Designing a minibinder for ribosomal protein uL18

The surface this binder covers on uL18, a protein of the bacterial large ribosomal subunit, is a stretch of beta sheet bordered by loops. The strands present a mix of aromatic, aliphatic and polar side chains, while the loops add charged groups and exposed backbone. Two helices of a 66-residue minibinder lie across it.

The target sequence is: MAKSYTREARIRRHKRVRQKISGSGGRPRLCIFRSLNHIYAQVIDDEKGQTLVAASTLDADIKKETKKNKTGEAELVGTMLAKRAAAKKISQVAFDRGGFKYQGRVKALAEAARKGGLKF

The starting binder is: QKYSKLARIILEALEEALKDYKAAGGKSKKEKRQLLRRIRTNLRVEGRVNPDVREKLLEIKKEVLQ

The predicted pose of the binder on its target:
Amino acid sequence: MAKSYTREARIRRHKRVRQKISGSGGRPRLCIFRSLNHIYAQVIDDEKGQTLVAASTLDADIKKETKKNKTGEAELVGTMLAKRAAAKKISQVAFDRGGFKYQGRVKALAEAARKGGLKF
Amino acid sequence: QKYSKLARIILEALEEALKDYKAAGGKSKKEKRQLLRRIRTNLRVEGRVNPDVREKLLEIKKEVLQ
């Protein structure tokens, strides 16, 4: 517990505020959740208790893409998330693995989101 | 029911995850924890400002805990 606040203080002093969307100029949290057949992501402003953007394999825009593998669908979700985040001028996020390992569909989503411009 | 686009995406995702969890037998403690974590987060976020979202999240939570 005590070690966490020291690291947060150091990280905070390095960062420029580029976004007006976060109340304190902080980083919204990119949360990932994966089920057997679907993957979801949401970007949350923890200070306001508010979802800023979200995307999932159940999204109508993604459901129209007839993809046969789940990794490809996860990439589409990551790309869509990054596009929606950019439209709201969100560039930096804190990645929250949510208890999932960085592999498979989680990795595919995260790498596509980074390629689309999200920094984490 | 009048959900925002963001709330609908989240609720649809959680409902499908609930179906998958139950179809697999509802026995994985890890899957239960991950699902409850998402539900609790959204109770403080989307469910905080919209009572219809809150009610639906509580229904899903109850089914996970059965």
């Amino acid at each position: 517990m005590a070690k966490s606040y020291t690291r947060e203080a150091r990280i905070r002093r390095h960062k420029r505020v580029r976004q007006k969307i976060s109340g304190s100029g902080g980083r919204p949290r990119l949360c990932i959740f994966r089920s057997l057949n679907h993957i979801y992501a949401q970007v949350i402003d923890d200070e306001k208790g508010q979802t800023l953007v979200a995307a999932s394999t159940l999204d109508a825009d993604i459901k129209k893409e007839t993809k046969k593998n789940k990794t490809g669908e996860a990439e589409l979700v990551g790309t869509m998330l990054a596009k929606r985040a950019a439209a709201k001028k969100i560039s930096q996020v804190a990645f929250d693995r949510g208890g999932f390992k960085y592999q498979g569909r989680v990795k595919a989503l995260a790498e596509a989101a980074r390629k689309g411009g999200l920094k984490f | 029911q009048k959900y925002s686009k963001l709330a609908r995406i989240i609720l649809e995702a959680l409902e499908e995850a609930l179906k998958d969890y139950k179809a697999a037998g509802g026995k994985s403690k890890k899957e239960k924890r991950q699902l409850l974590r998402r539900i609790r987060t959204n109770l403080r976020v989307e469910g905080r400002v919209n009572p219809d979202v809150r009610e639906k999240l509580l229904e899903i939570k109850k089914e996970v805990l059965q």

Every structure and binding outcome here is a computational prediction, and none comes from an assay. In each trial, a script mutates the parent sequence, meaning the best design so far, and the variant is compared with that parent.

What do Q34→R and V45→T do in the binder's second helix? Predicted binding is about unchanged, so the parent stays. The new arginine still touches target F100 and hydrogen bonds to the backbone of G99, but it sits near the target's own positively charged R34. The threonine keeps target G49 and Q50 while losing I44 and T51. Gains and losses may cancel.

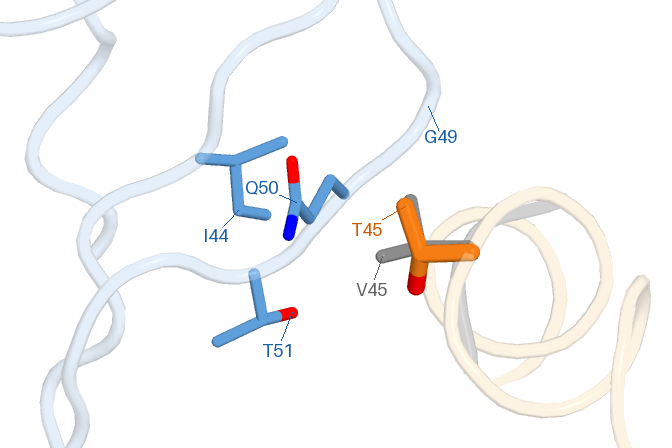
V45→T beside target I44, G49, Q50 and T51, with the old side chain gray, the new one orange and target residues blue. Only one of the repeated predictions is pictured each time, with dashes for its possible hydrogen bonds; the text goes by what most predictions agree on, which may be fewer bonds.

What about V45→Y with R48→D? Computed binding goes down sharply. The tyrosine rests on target I44 and G49 and hydrogen bonds to D46. Binder R48 bonds to the backbone of target K48 and G49, whereas aspartate finds no lasting partner. A short acid cannot donate hydrogen bonds to backbone carbonyls as arginine can, which may explain the drop, though the tyrosine could contribute.

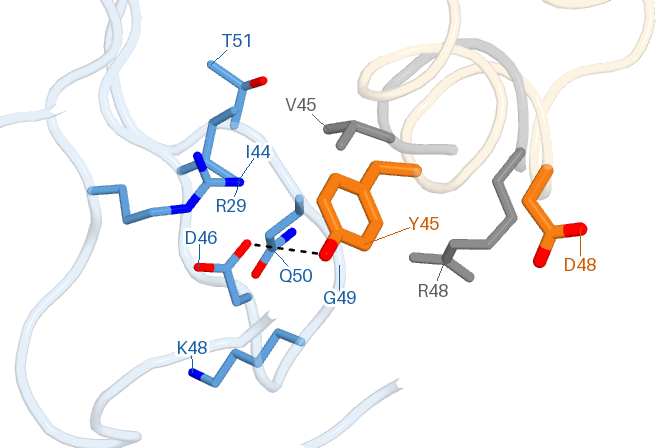
V45→Y and R48→D with target I44, D46, K48 and G49.

How does the binder respond to I10→N and N42→Y? It is predicted to bind about as well as the parent. In the first helix, position 10 trades packing against target Q42 and T51 for a hydrogen bond to T51. In the second, tyrosine preserves the hydrogen bond that asparagine makes to target Q42. Neither mutation is kept.

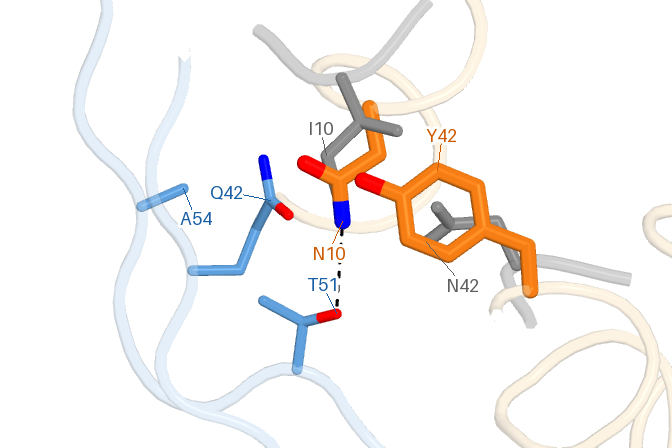
I10→N and N42→Y with target Q42, T51 and A54.

What if N42→Y comes with L35→F instead? This variant is expected to be a far weaker binder. The parent's L35 lies against target F33, but the variant cannot be placed reliably, so its contacts are unknown. Since the tyrosine is tolerated in the previous trial, suspicion falls on the bulkier residue at binder position 35, or on the combination.

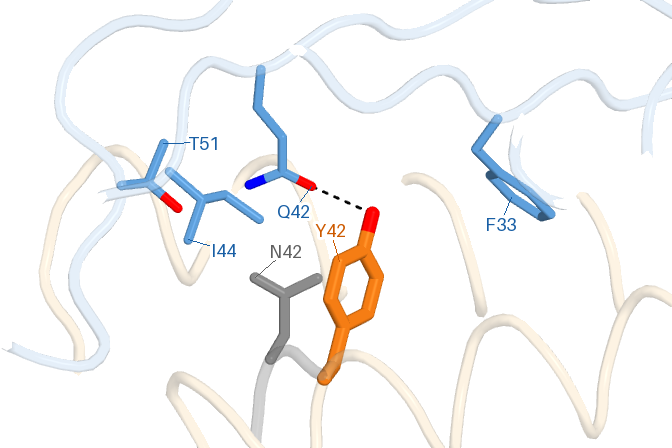
N42→Y with target F33, Q42, I44 and T51.

What comes of pairing N42→H with E46→Y? Predicted binding is greatly reduced. In the parent, N42 hydrogen bonds to target Q42, and E46 to both the side chain and backbone of target T51. Two rings may fit this polar patch poorly, but no dependable model of the complex emerges to show it.

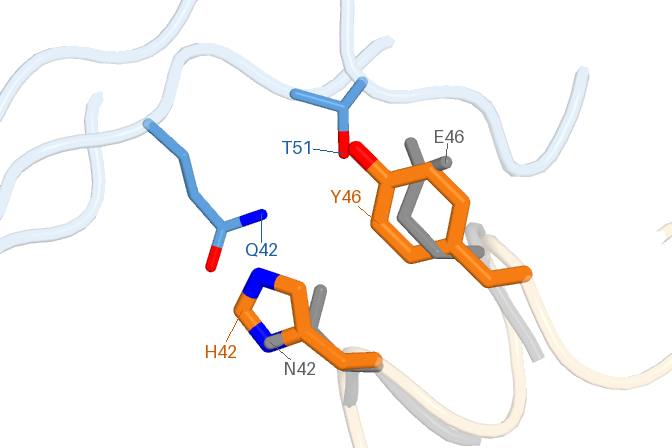
N42→H and E46→Y near target Q42 and T51, with the variant laid onto the parent's pose.

How do L35→M and R48→Y fare? The pair is predicted to diminish binding severely. It replaces the leucine that touches target F33 and the arginine that holds the backbone of target K48 and G49. The variant's position on the target is uncertain, and neither mutation can be singled out.

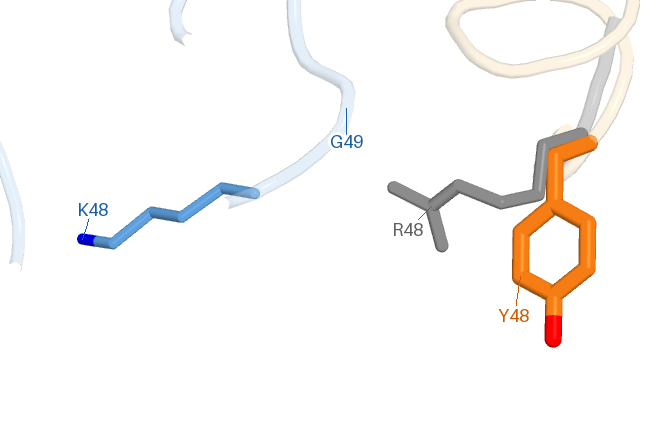
R48→Y near target K48 and G49, with the variant superimposed on the parent's pose.

What does D20→N do alone? Computed binding stays about level, and the parent is retained. This first-helix position still touches target L36 but gives up its hydrogen bond to target S35, which binder E16 picks up. The negative charge at position 20 appears dispensable.

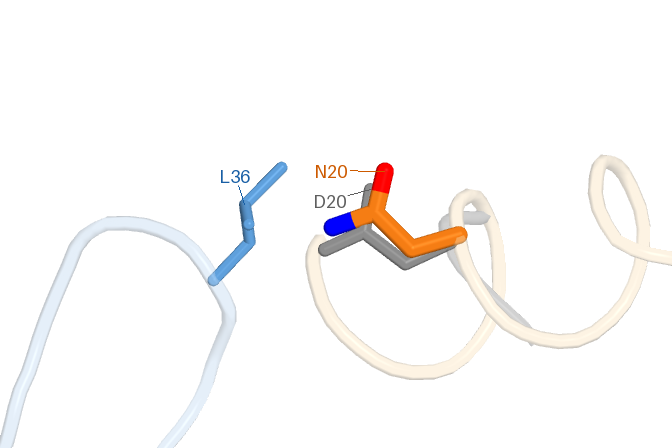
D20→N beside target L36, with the old binder laid onto the new pose.

What happens with R38→Q and V45→T? Predicted binding is essentially unchanged, and neither is carried forward. Like arginine, glutamine lies against target F33, and it adds hydrogen bonds to Y40 and Q42. The threonine again loses target I44 and T51, and hydrogen bonds from binder D20 and E46 to target side chains disappear, perhaps offsetting the new ones.

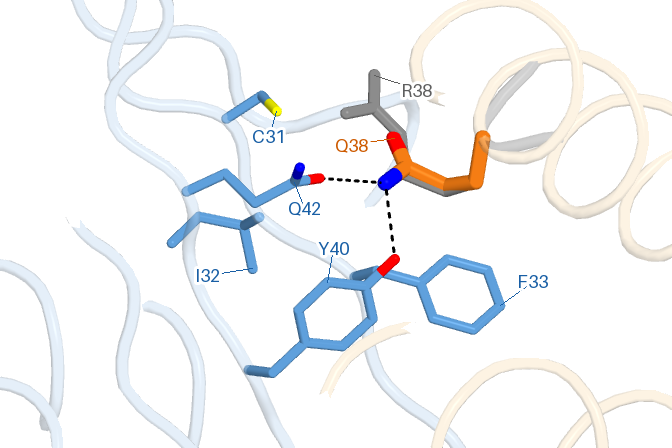
R38→Q with target F33, Y40 and Q42, with the old binder superimposed on the new pose.

And R38→N with V45→E? This variant is predicted to bind more weakly. Asparagine keeps the contact with target F33 and hydrogen bonds to Y40. Glutamate still reaches target I44 and G49, but brings a negative charge close to D46. Repulsion is a plausible cause, although binder E46 also loses part of its hold on target T51.

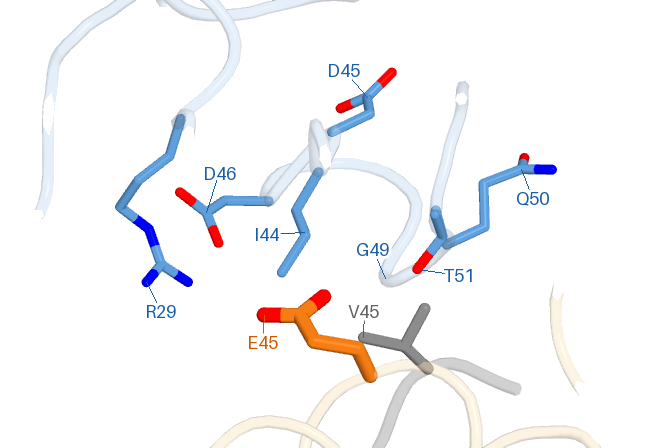
V45→E with target I44, D46, G49 and T51.

Where do Q34→F and N42→A lead? Computed binding falls steeply. Alanine cannot make the side-chain hydrogen bond that binder N42 offers target Q42, and phenylalanine replaces a flexible polar residue beside target F100. Without a trustworthy pose for the variant, the cause remains open.

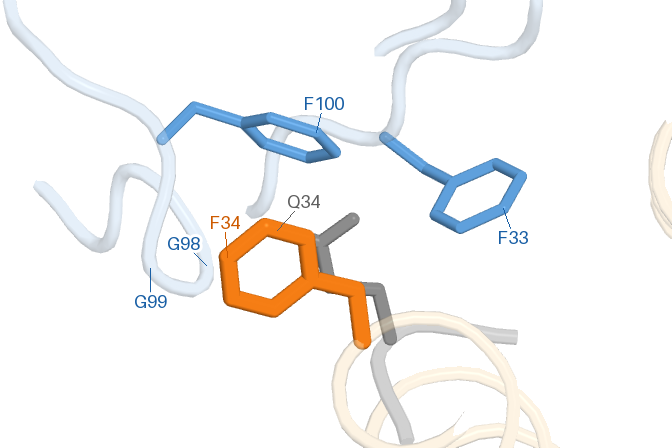
Q34→F with target F33, G98, G99 and F100.

What is the effect of R38→F by itself? Predicted binding is greatly improved, and this becomes the parent sequence. Where arginine touches only target F33, phenylalanine packs against both F33 and Y40. The first helix's contacts shift too, with binder L6 and I9 reaching target Y40 while I10 leaves target Q42 and T51. An uncharged ring probably suits these two aromatic side chains on the sheet, covering them without the cost of partly burying a charge.

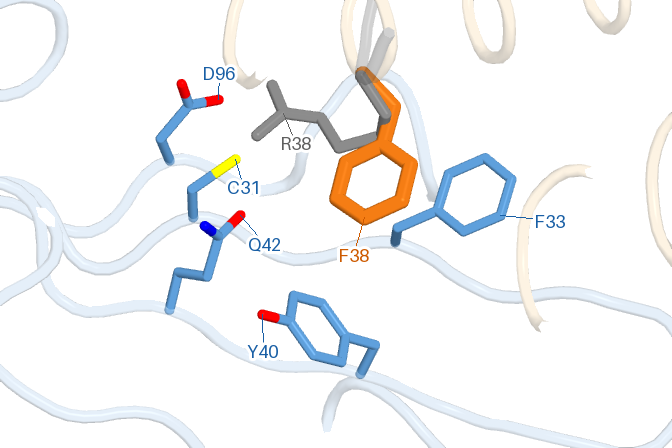
R38→F with target C31, F33, Y40, Q42 and D96.

How does this parent take E12→M and Q34→R? The variant is expected to be a stronger binder, and both mutations are carried forward. Methionine lies on target L58 as glutamate does, but is a more natural partner for a leucine. Arginine keeps glutamine's contacts with target G99 and F100, including the backbone hydrogen bond, while approaching the like charge of target R34. The contacts barely change, so they do not reveal which mutation helps.

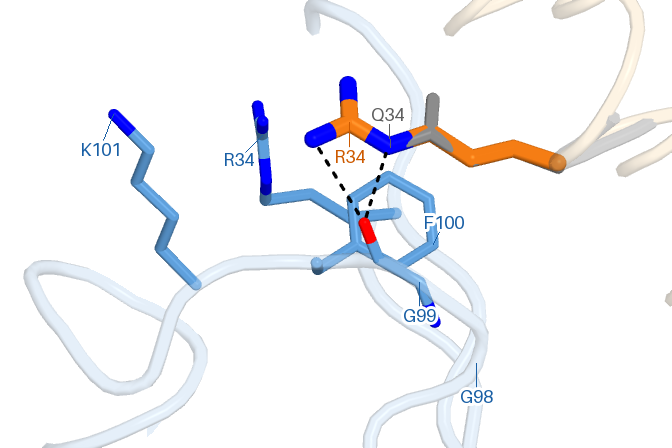
Binder Q34→R with target R34, G99, F100 and K101.

What does E16→P do to the design? Computed binding goes down. The glutamate only brushes target S35, N37 and H38, and proline makes no steady contact. With so little lost at the interface, the likelier cost is to the first helix, since proline lacks the backbone NH that helical hydrogen bonding requires.

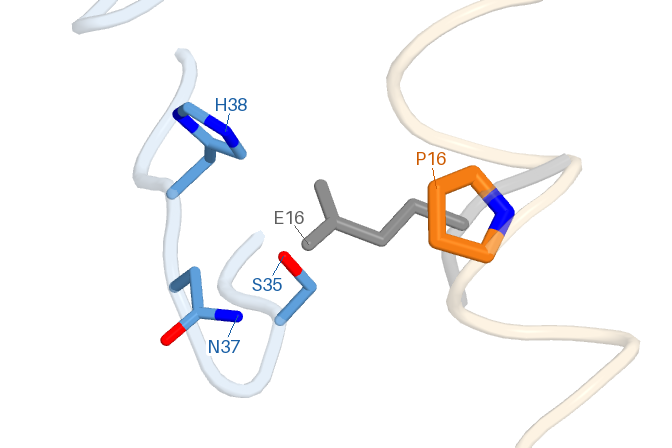
E16→P with target S35, N37 and H38.

What follows from I9→A and L35→E? The variant is predicted to bind far more weakly. Isoleucine packs against target Y40, whereas alanine merely grazes Y40 and L58. Glutamate stays against target F33, but puts a charge where leucine offers a nonpolar surface. Either change could weaken the hydrophobic cover over the sheet.

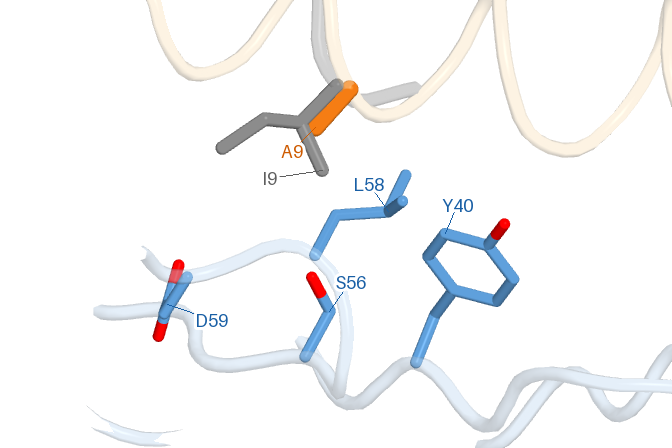
I9→A with target Y40, S56, L58 and D59.

How about F38→L together with R48→Y? Predicted binding is sharply reduced. Leucine still touches target F33, though with no ring to offer. Tyrosine loses the arginine's hydrogen bonds to the backbone of target K48 and G49 and gains nothing stable in return. That echoes the earlier replacements of binder R48, but the leucine may share the blame.

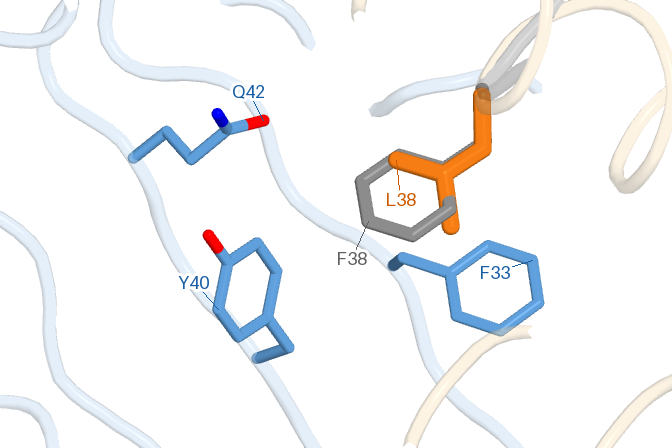
F38→L with target F33, Y40 and Q42.

What does the single mutation I9→F bring? It is predicted to diminish binding. Isoleucine rests on target Y40, but the larger phenylalanine finds no steady contact. Binder L35 also loses its packing against target F33, and binder R48 against target G49. Shape seems to matter here as well as hydrophobicity.

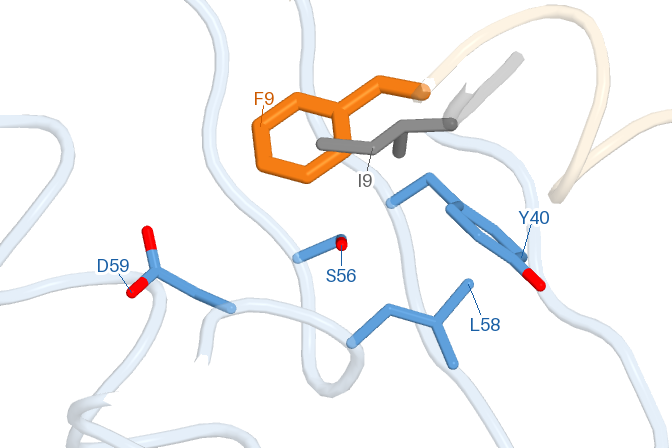
I9→F with target Y40, S56, L58 and D59.

What happens when A13→M is joined by D20→Q? The pair is predicted to boost binding, and both enter the parent sequence. Alanine hardly reaches target F33 and L58, while methionine settles against F33, H38, I39, Y40 and L58, apparently filling unused space. At binder position 20, a faint touch on target L36 becomes a hydrogen bond to its backbone. Both longer side chains plausibly help, and the trial does not separate them.

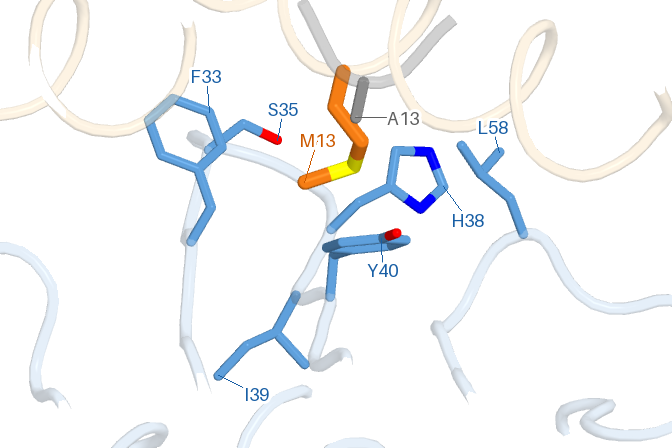
A13→M with target F33, H38, I39, Y40 and L58.

How do I10→F and F38→W compare with that parent? The result is expected to be a weaker binder. Position 10 still touches target Y40, and tryptophan keeps target F33 and Y40 while adding a hydrogen bond to Q42. These local contacts do not explain the decline. Binder Q20 does lose its bond to target L36, so the added bulk may shift how the helices sit.

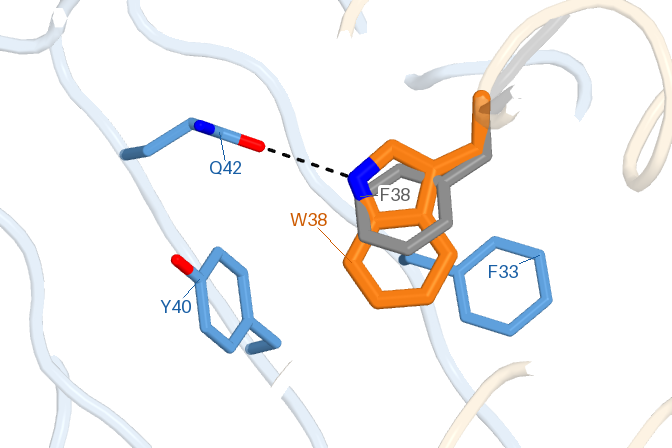
F38→W with target F33, Y40 and Q42.

What do E16→L and Q20→E change? Computed binding holds roughly steady, so the parent stays. Leucine gives up hydrogen bonds to target S35 and N37 and only skims H38. The new glutamate keeps the bond to the backbone of target L36 and lies against S35 and L36, possibly making up the difference.

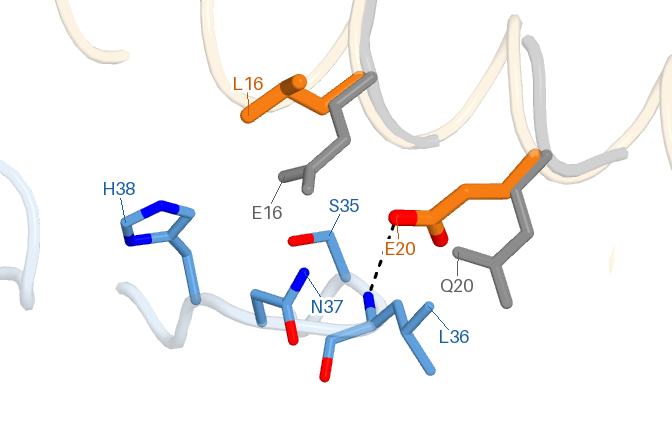
E16→L and Q20→E with target S35, L36, N37 and H38.

The best design overall carries E12→M, A13→M, D20→Q, Q34→R and R38→F. It is predicted to bind far more tightly than the starting binder, with a confidently modelled interface.

Its sequence is: QKYSKLARIILMMLEEALKQYKAAGGKSKKEKRRLLRFIRTNLRVEGRVNPDVREKLLEIKKEVLQ

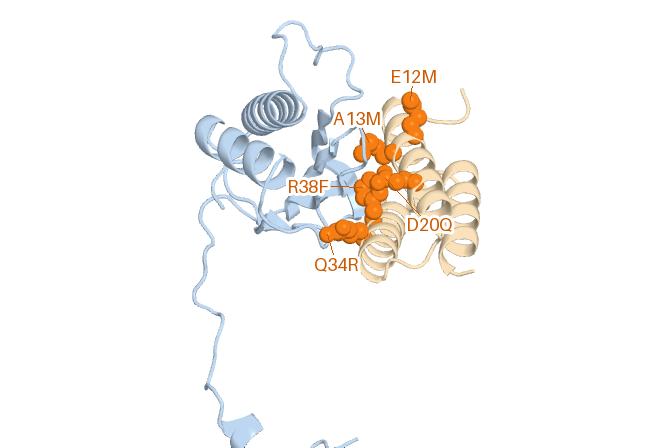
The final complex, with the target pale blue, the binder pale orange and side chains that differ from the start as orange spheres.

The predictions favor, above all, a well-fitted nonpolar cover for target F33, Y40 and L58. Phenylalanine at binder position 38 has the clearest support, as the only improvement traced to a single mutation. Around it, the preferred design has isoleucine at 9 and methionines at 12 and 13, though each methionine arrives with a partner. Extra bulk is no sure gain, since variants with phenylalanine at 9 or tryptophan at 38 lose predicted binding.

Around that core, the favored design uses polar side chains: binder Q20, R34 and R48 hydrogen bond to the backbone of target loops, and binder N42 to target Q42. Binder L35 and R48 look worth keeping, because every variant that replaces either has much lower computed binding, although always alongside a second mutation. Binder positions 16 and 20 are more forgiving. The predictions argue against proline at 16 and, more tentatively, against an acid at 45, where it would face target D46.